Interviewer: A glutamate ringed by positively charged binder side chains stands out at this site on the target, the DNA starvation/stationary phase protection protein from Streptomyces.

The target sequence is: MSPLRTPVAAPDRSATAGILQGALVDLLDLSLLAKHAHWNLYGPRFRSLHLQFDEVVTIVRAQADEVAERAATIGASPDGQAAAIASSSSLPSFAPGRIKDTEAVTTLMSALSAVISRMRESTETTGITDPVTQDLLLGITGVLEKQLWKLRAGTNA

The starting 92-residue minibinder is: DEEDEEDEEDEEDDSEEDRALLRQQRDLIAFMRRLIRKGQFSEKVLRVLFRHIAMLGKRAPKLSPRVRRVWRRLERVAMELARALEEEERRQ

Predicted structure:
Amino acid sequence: MSPLRTPVAAPDRSATAGILQGALVDLLDLSLLAKHAHWNLYGPRFRSLHLQFDEVVTIVRAQADEVAERAATIGASPDGQAAAIASSSSLPSFAPGRIKDTEAVTTLMSALSAVISRMRESTETTGITDPVTQDLLLGITGVLEKQLWKLRAGTNA
Amino acid sequence: DEEDEEDEEDEEDDSEEDRALLRQQRDLIAFMRRLIRKGQFSEKVLRVLFRHIAMLGKRAPKLSPRVRRVWRRLERVAMELARALEEEERRQ
């Protein structure tokens, strides 16, 4: 038994852990989605998007590690396995095959927006249960919003 | 809570995985009851909680009868919180 000094006591720990697990699934699936687009992309914007999607992958994988380690730190067991992602993620997916640059951007922007929205919704709850986790999620959210801005800046919309 | 006490009595027959899940479910029930008692709820808090509950249901699709029973109780408390929010918003 972990004796004393878990940073967050039950029941707040369980509520916080659920939020972290959801964020972990989102960030991991976002990395898979971005890498998939990176491999299958075609079109006039190939060169810039090929690099940009791989930057997204790097960023969200680092963020996933921070989220998983926070979950472990508060005494939860994060689950980043493929089965958990497949069953729990609500991010969009691509049809098999090559992906037009415009479709790749639209899908990635939609996925980023959904993850950002869920993280922002979590800030009120984490403010109640664990402000340190709230701070982590706020930081992640800001970085993701910057990535969304970058994708948006490259579109005509 | 009498429901929590009953479930704890039977836990020794459950797998370690089921016991861990039951603990998470009970913690979440206790958390939600505190939110109701203290009036610390909003649409965002509810949305987060319902997503969490849905996620737990997906992670344990072949639930033991006890885990499934507690899961239904978890949903009921979440609906109680939702009703409390609707009442609060109507008064405002």

How do they meet?

Designer: That glutamate, Glu121, faces binder helix 3, while helix 2 lies across target Pro11, Ala15 and Ile128. All structures and binding effects here are computed predictions, with no experimental measurements behind them.

Interviewer: The first candidate is R72A, in binder helix 4, where the arginine has no lasting target contact. What happens?

Designer: Predicted affinity holds level. Alanine also stays clear of the target, and the starting design remains the current lead.

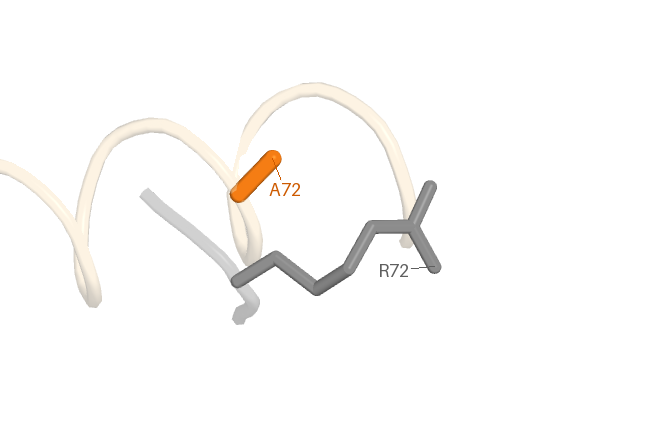
R72A, with no target residue near enough to draw; close-ups show old side chains in gray, new ones in orange and target residues in blue. Here and below, any dashes link polar atoms that lie close in one sampled model; the discussion ignores those that don't recur across predictions.

Interviewer: F31M replaces a helix 2 ring resting against target Pro11, Ala15, Thr125 and Thr129.

Designer: Predicted affinity falls sharply, and no reliable binding arrangement emerges. Flexible methionine probably cannot replace a flat ring bridging two target helices.

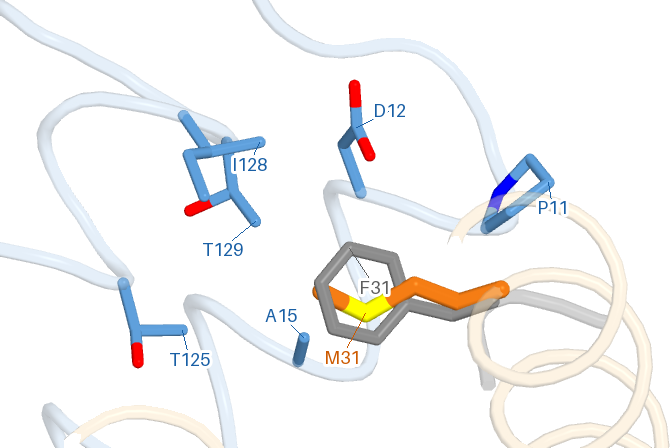
F31M beside target Pro11, Ala15, Thr125 and Thr129.

Interviewer: And F31W, against the same patch?

Designer: Again there is a steep fall in predicted affinity, with the binder's placement uncertain. Tryptophan may be too bulky, suggesting that shape matters beyond aromatic character.

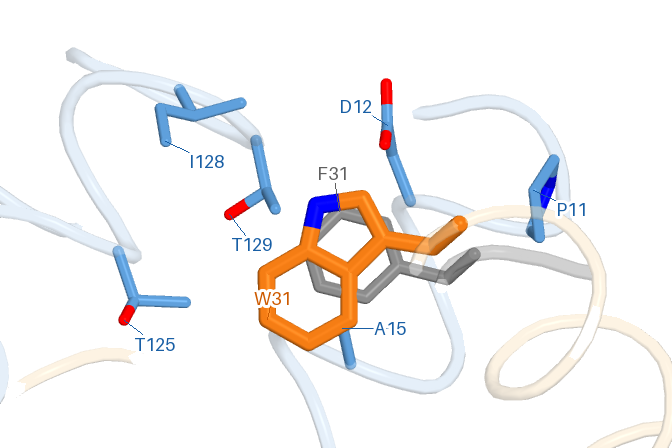
F31W overlaid on the earlier pose, near target Pro11, Ala15, Thr125 and Thr129.

Interviewer: K44A shortens a helix 3 lysine that leans on target Glu121.

Designer: Predicted affinity rises, making this the current lead. Ala44 touches target Glu121 and Glu124, and binder Phe31 gains target Ile128. The lysine has no salt bridge to lose, so a small, helix-friendly residue may simply fit better.

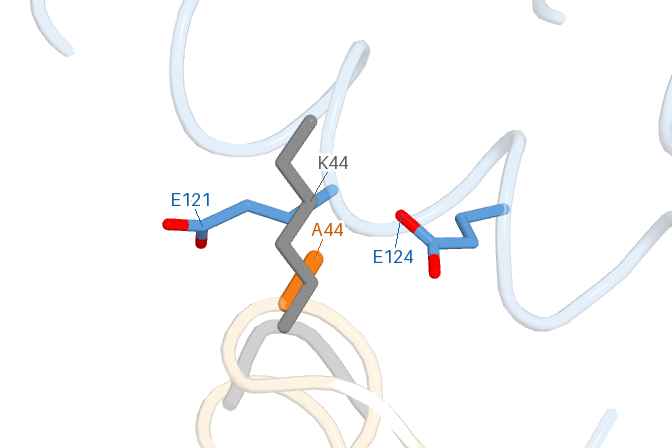
K44A beside target Glu121 and Glu124.

Interviewer: What about R34I, where the helix 2 arginine forms a salt bridge with target Asp12?

Designer: Predicted affinity falls a long way. Isoleucine makes no persistent contact, and the lost charge pair is the likely cause.

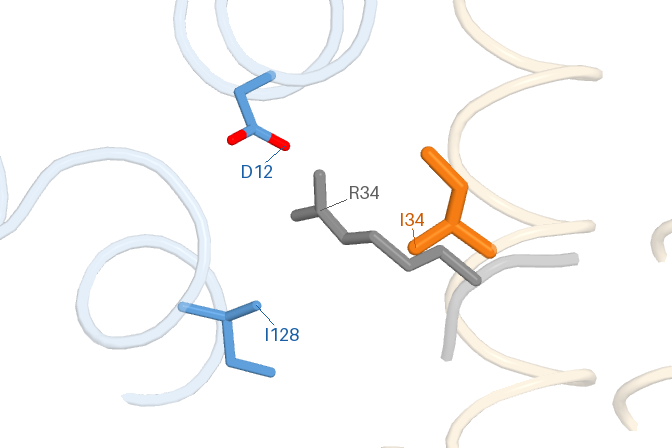
R34I with target Asp12 and Ile128.

Interviewer: D27Q changes a helix 2 aspartate that touches target Pro11 and hydrogen-bonds to target Ser14.

Designer: The fall in predicted affinity is large. The complex is too uncertain to read, but glutamine, longer and neutral, may not reproduce that hydrogen bond.

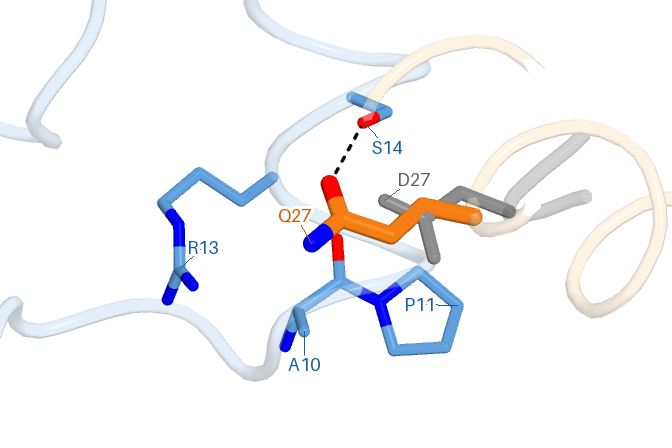
D27Q near target Pro11, Arg13 and Ser14.

Interviewer: In helix 3, Arg51 lies against target Arg118 and forms a salt bridge with target Glu121. How does R51F fare?

Designer: Predicted affinity falls heavily, leaving no dependable pose. Pairing with the glutamate seems to outweigh any repulsion between the arginines.

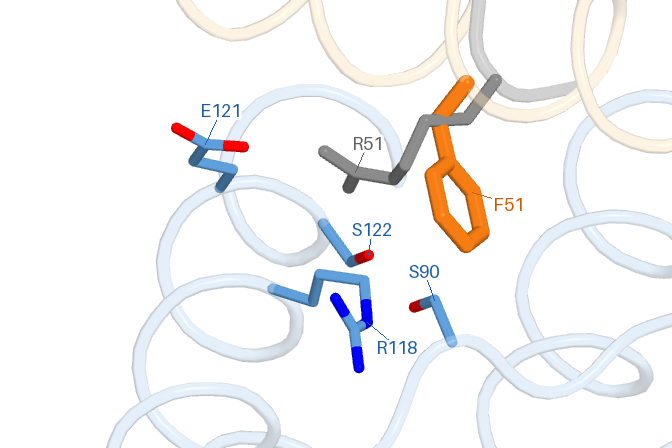
R51F near target Arg118, Glu121 and Ser122.

Interviewer: P61A alters a binder loop proline without a stable target contact.

Designer: Predicted affinity hardly moves, so proline stays. Alanine makes no lasting contact either, and binder Phe31 loses target Ile128 at little apparent cost.

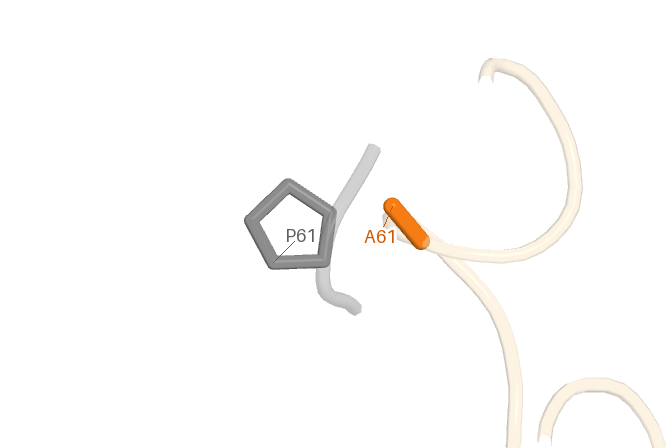
P61A, with no target residue close enough to show.

Interviewer: F31L and R51Y come together, changing the ring on the patch around target Pro11 and the arginine paired with target Glu121.

Designer: Together they make predicted affinity fall sharply. Leu31 keeps only target Thr129, and Tyr51 just grazes target Ser88. Binder His52 and Met55 gain target Ile19 and Ser88 respectively, apparently too little compensation. Either substitution could account for the loss.

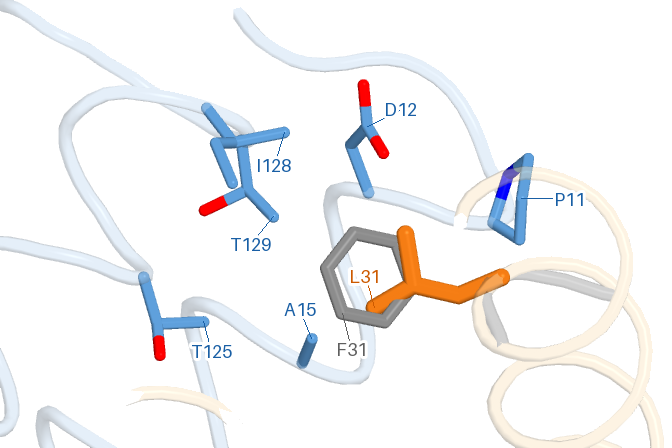
F31L near target Pro11, Ala15, Thr125 and Thr129.

Interviewer: R34H with R47Q? These arginines, in helices 2 and 3, pair with target Asp12 and Glu121 respectively.

Designer: Predicted affinity falls far below the current lead's, and the pose is unresolved. Glutamine is neutral and histidine mostly so, which suggests lost salt bridges, though their effects cannot be separated.

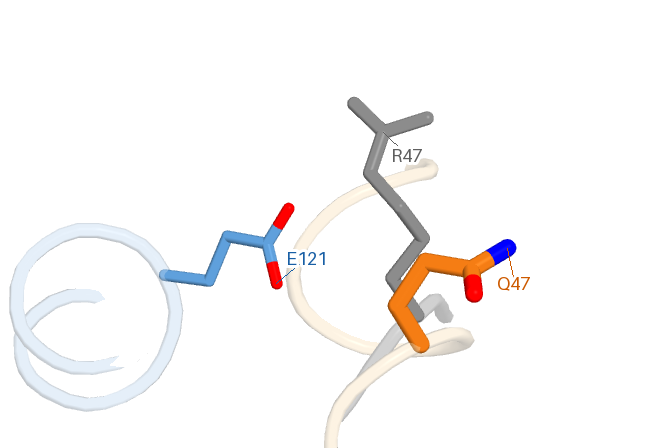
R47Q beside target Glu121.

Interviewer: Q40K and S42A share a binder loop. Gln40 brushes target Ile128, while Ser42 hydrogen-bonds to target Glu124.

Designer: This pair brings a large fall in predicted affinity and no trustworthy placement. Losing the serine hydroxyl is a plausible cause, but the lysine could contribute.

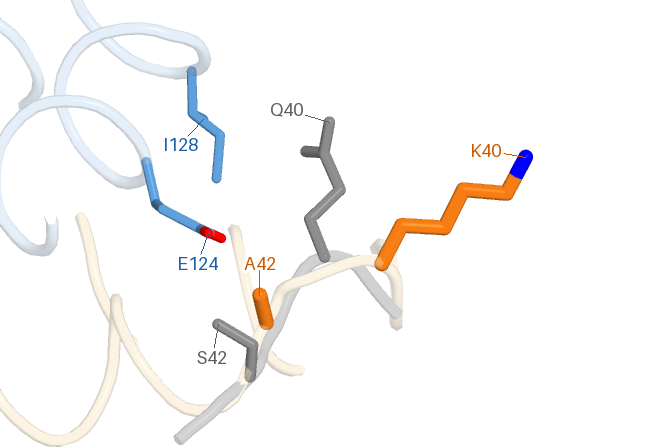
S42A and Q40K with target Glu124 and Ile128.

Interviewer: H52I replaces a helix 3 histidine sitting over target Gly18.

Designer: Here predicted affinity rises, and the candidate becomes the current lead. Ile52 covers target Ala15 as well as Gly18, and binder Met55 gains target Gly22. Such small residues probably leave a shallow surface suited to a nonpolar side chain.

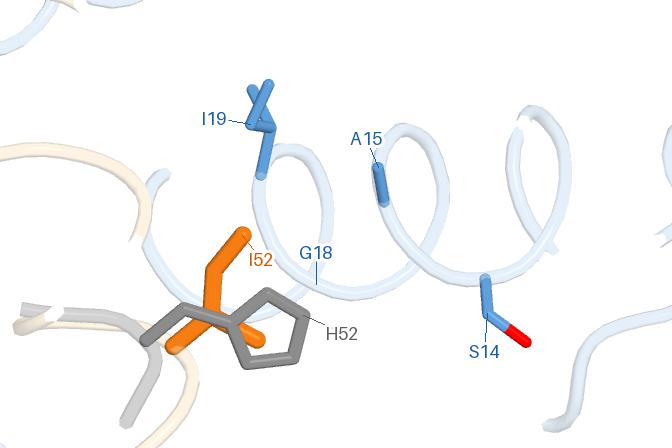
H52I near target Ala15, Gly18 and Ile19.

Interviewer: D27T returns to the aspartate that hydrogen-bonds to target Ser14.

Designer: Predicted affinity falls steeply, with no convincing pose. Since both glutamine and threonine fare poorly, the carboxylate's charge or geometry probably matters.

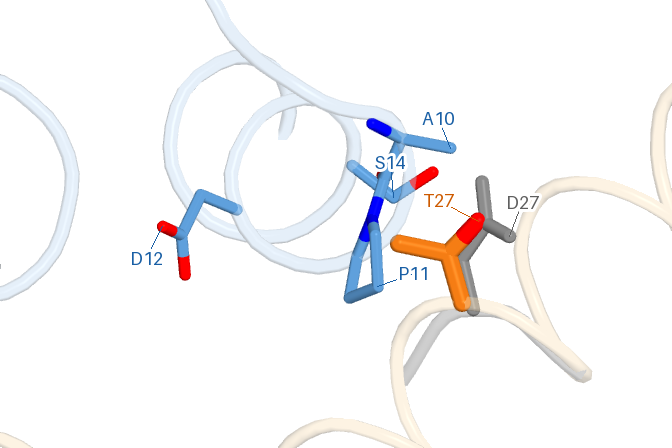
D27T overlaid on the earlier pose, near target Pro11, Asp12 and Ser14.

Interviewer: And R34K, at the salt bridge to target Asp12?

Designer: Predicted affinity is essentially unchanged, so arginine stays. Lysine preserves the bridge, suggesting that positive charge is what counts. Binder Phe31 trades target Ile128 for Asp12, while binder Gln40 picks up Ile128.

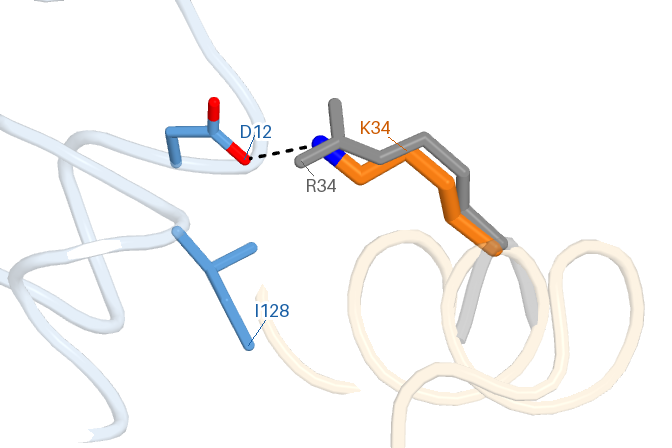
R34K with target Asp12 and Ile128.

Interviewer: I52K changes the isoleucine covering target Ala15 and Gly18.

Designer: A sharp fall in predicted affinity follows, and the binder has no clear placement. Lysine would probably bury a charge without a partner.

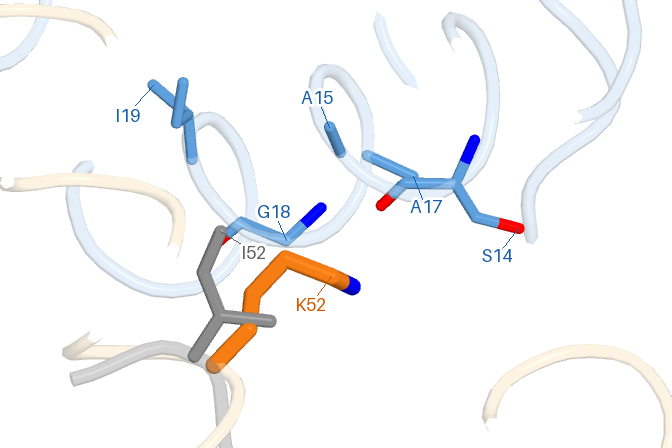
I52K overlaid on the earlier pose, near target Ala15, Gly18 and Ile19.

Interviewer: What of L28S, at a helix 2 leucine touching target Ala15?

Designer: Predicted affinity falls greatly. Serine loses that contact, and binder Met55 loses target Gln21. A small polar residue likely leaves the nonpolar patch underfilled.

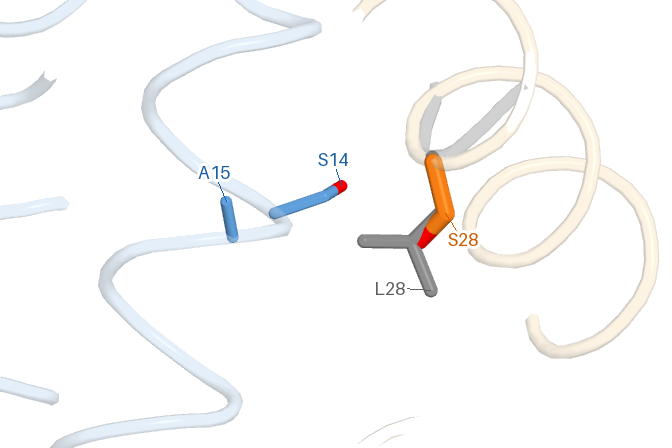
L28S beside target Ser14 and Ala15.

Interviewer: A20E comes with V48T. Ala20, in helix 2, has no regular target contact; Val48, in helix 3, meets target Ile19, Glu121 and Thr125.

Designer: Predicted affinity rises, and both substitutions join the current lead. Thr48 contacts target Ile19 and Ser122, while Glu20 stays off the interface. Binder Phe31, Ala44 and Ile52 pick up target Thr125, Glu124 and Ile19 respectively, and binder Arg47 loses its packing against Glu121 but keeps the salt bridge. Threonine, shaped like valine, may suit this partly polar spot, though neither substitution can be credited alone.

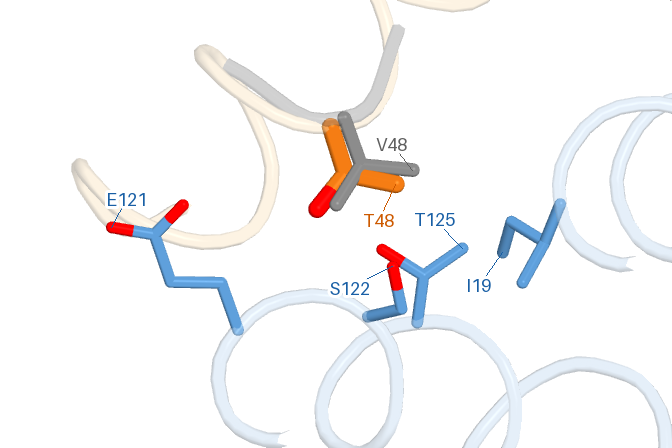
V48T near target Ile19, Glu121, Ser122 and Thr125.

Interviewer: Which design comes out best overall?

Designer: The one carrying A20E, K44A, V48T and H52I, whose predicted affinity is far above the start's and whose interface is confidently modelled.

Its sequence is: DEEDEEDEEDEEDDSEEDRELLRQQRDLIAFMRRLIRKGQFSEAVLRTLFRIIAMLGKRAPKLSPRVRRVWRRLERVAMELARALEEEERRQ

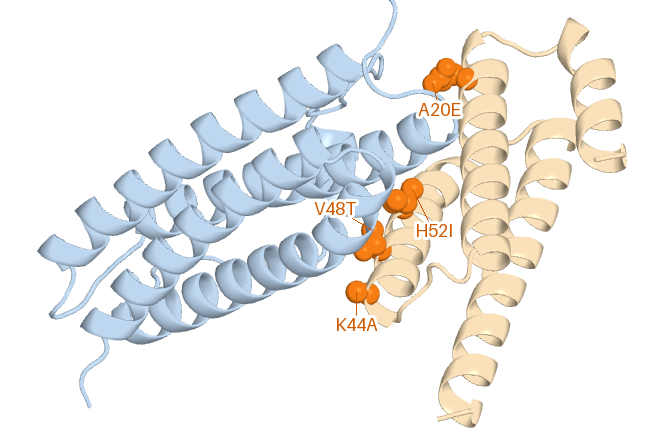
The final complex, with the target pale blue, the binder pale orange and side chains that differ from the start as orange spheres.

Interviewer: What does this target want from a binder?

Designer: The predictions favor a closely fitted nonpolar center: Phe31 spanning the target helices that bear Pro11 and Thr129, Leu28 on target Ala15, and Ile52 over target Ala15, Gly18 and Ile19.

Around it, they favor Asp27 for target Ser14, arginine or lysine at 34 for target Asp12, Arg51 for target Glu121, and a small alanine at 44. Binder Ser42, Arg47 and Thr48, facing target Glu124, Glu121 and Ser122 respectively, also look useful, though that evidence comes from paired substitutions.

They argue against reshaping the ring at 31, putting a small polar residue at 28 or lysine at 52, and removing the charges at 27, 34 or 51.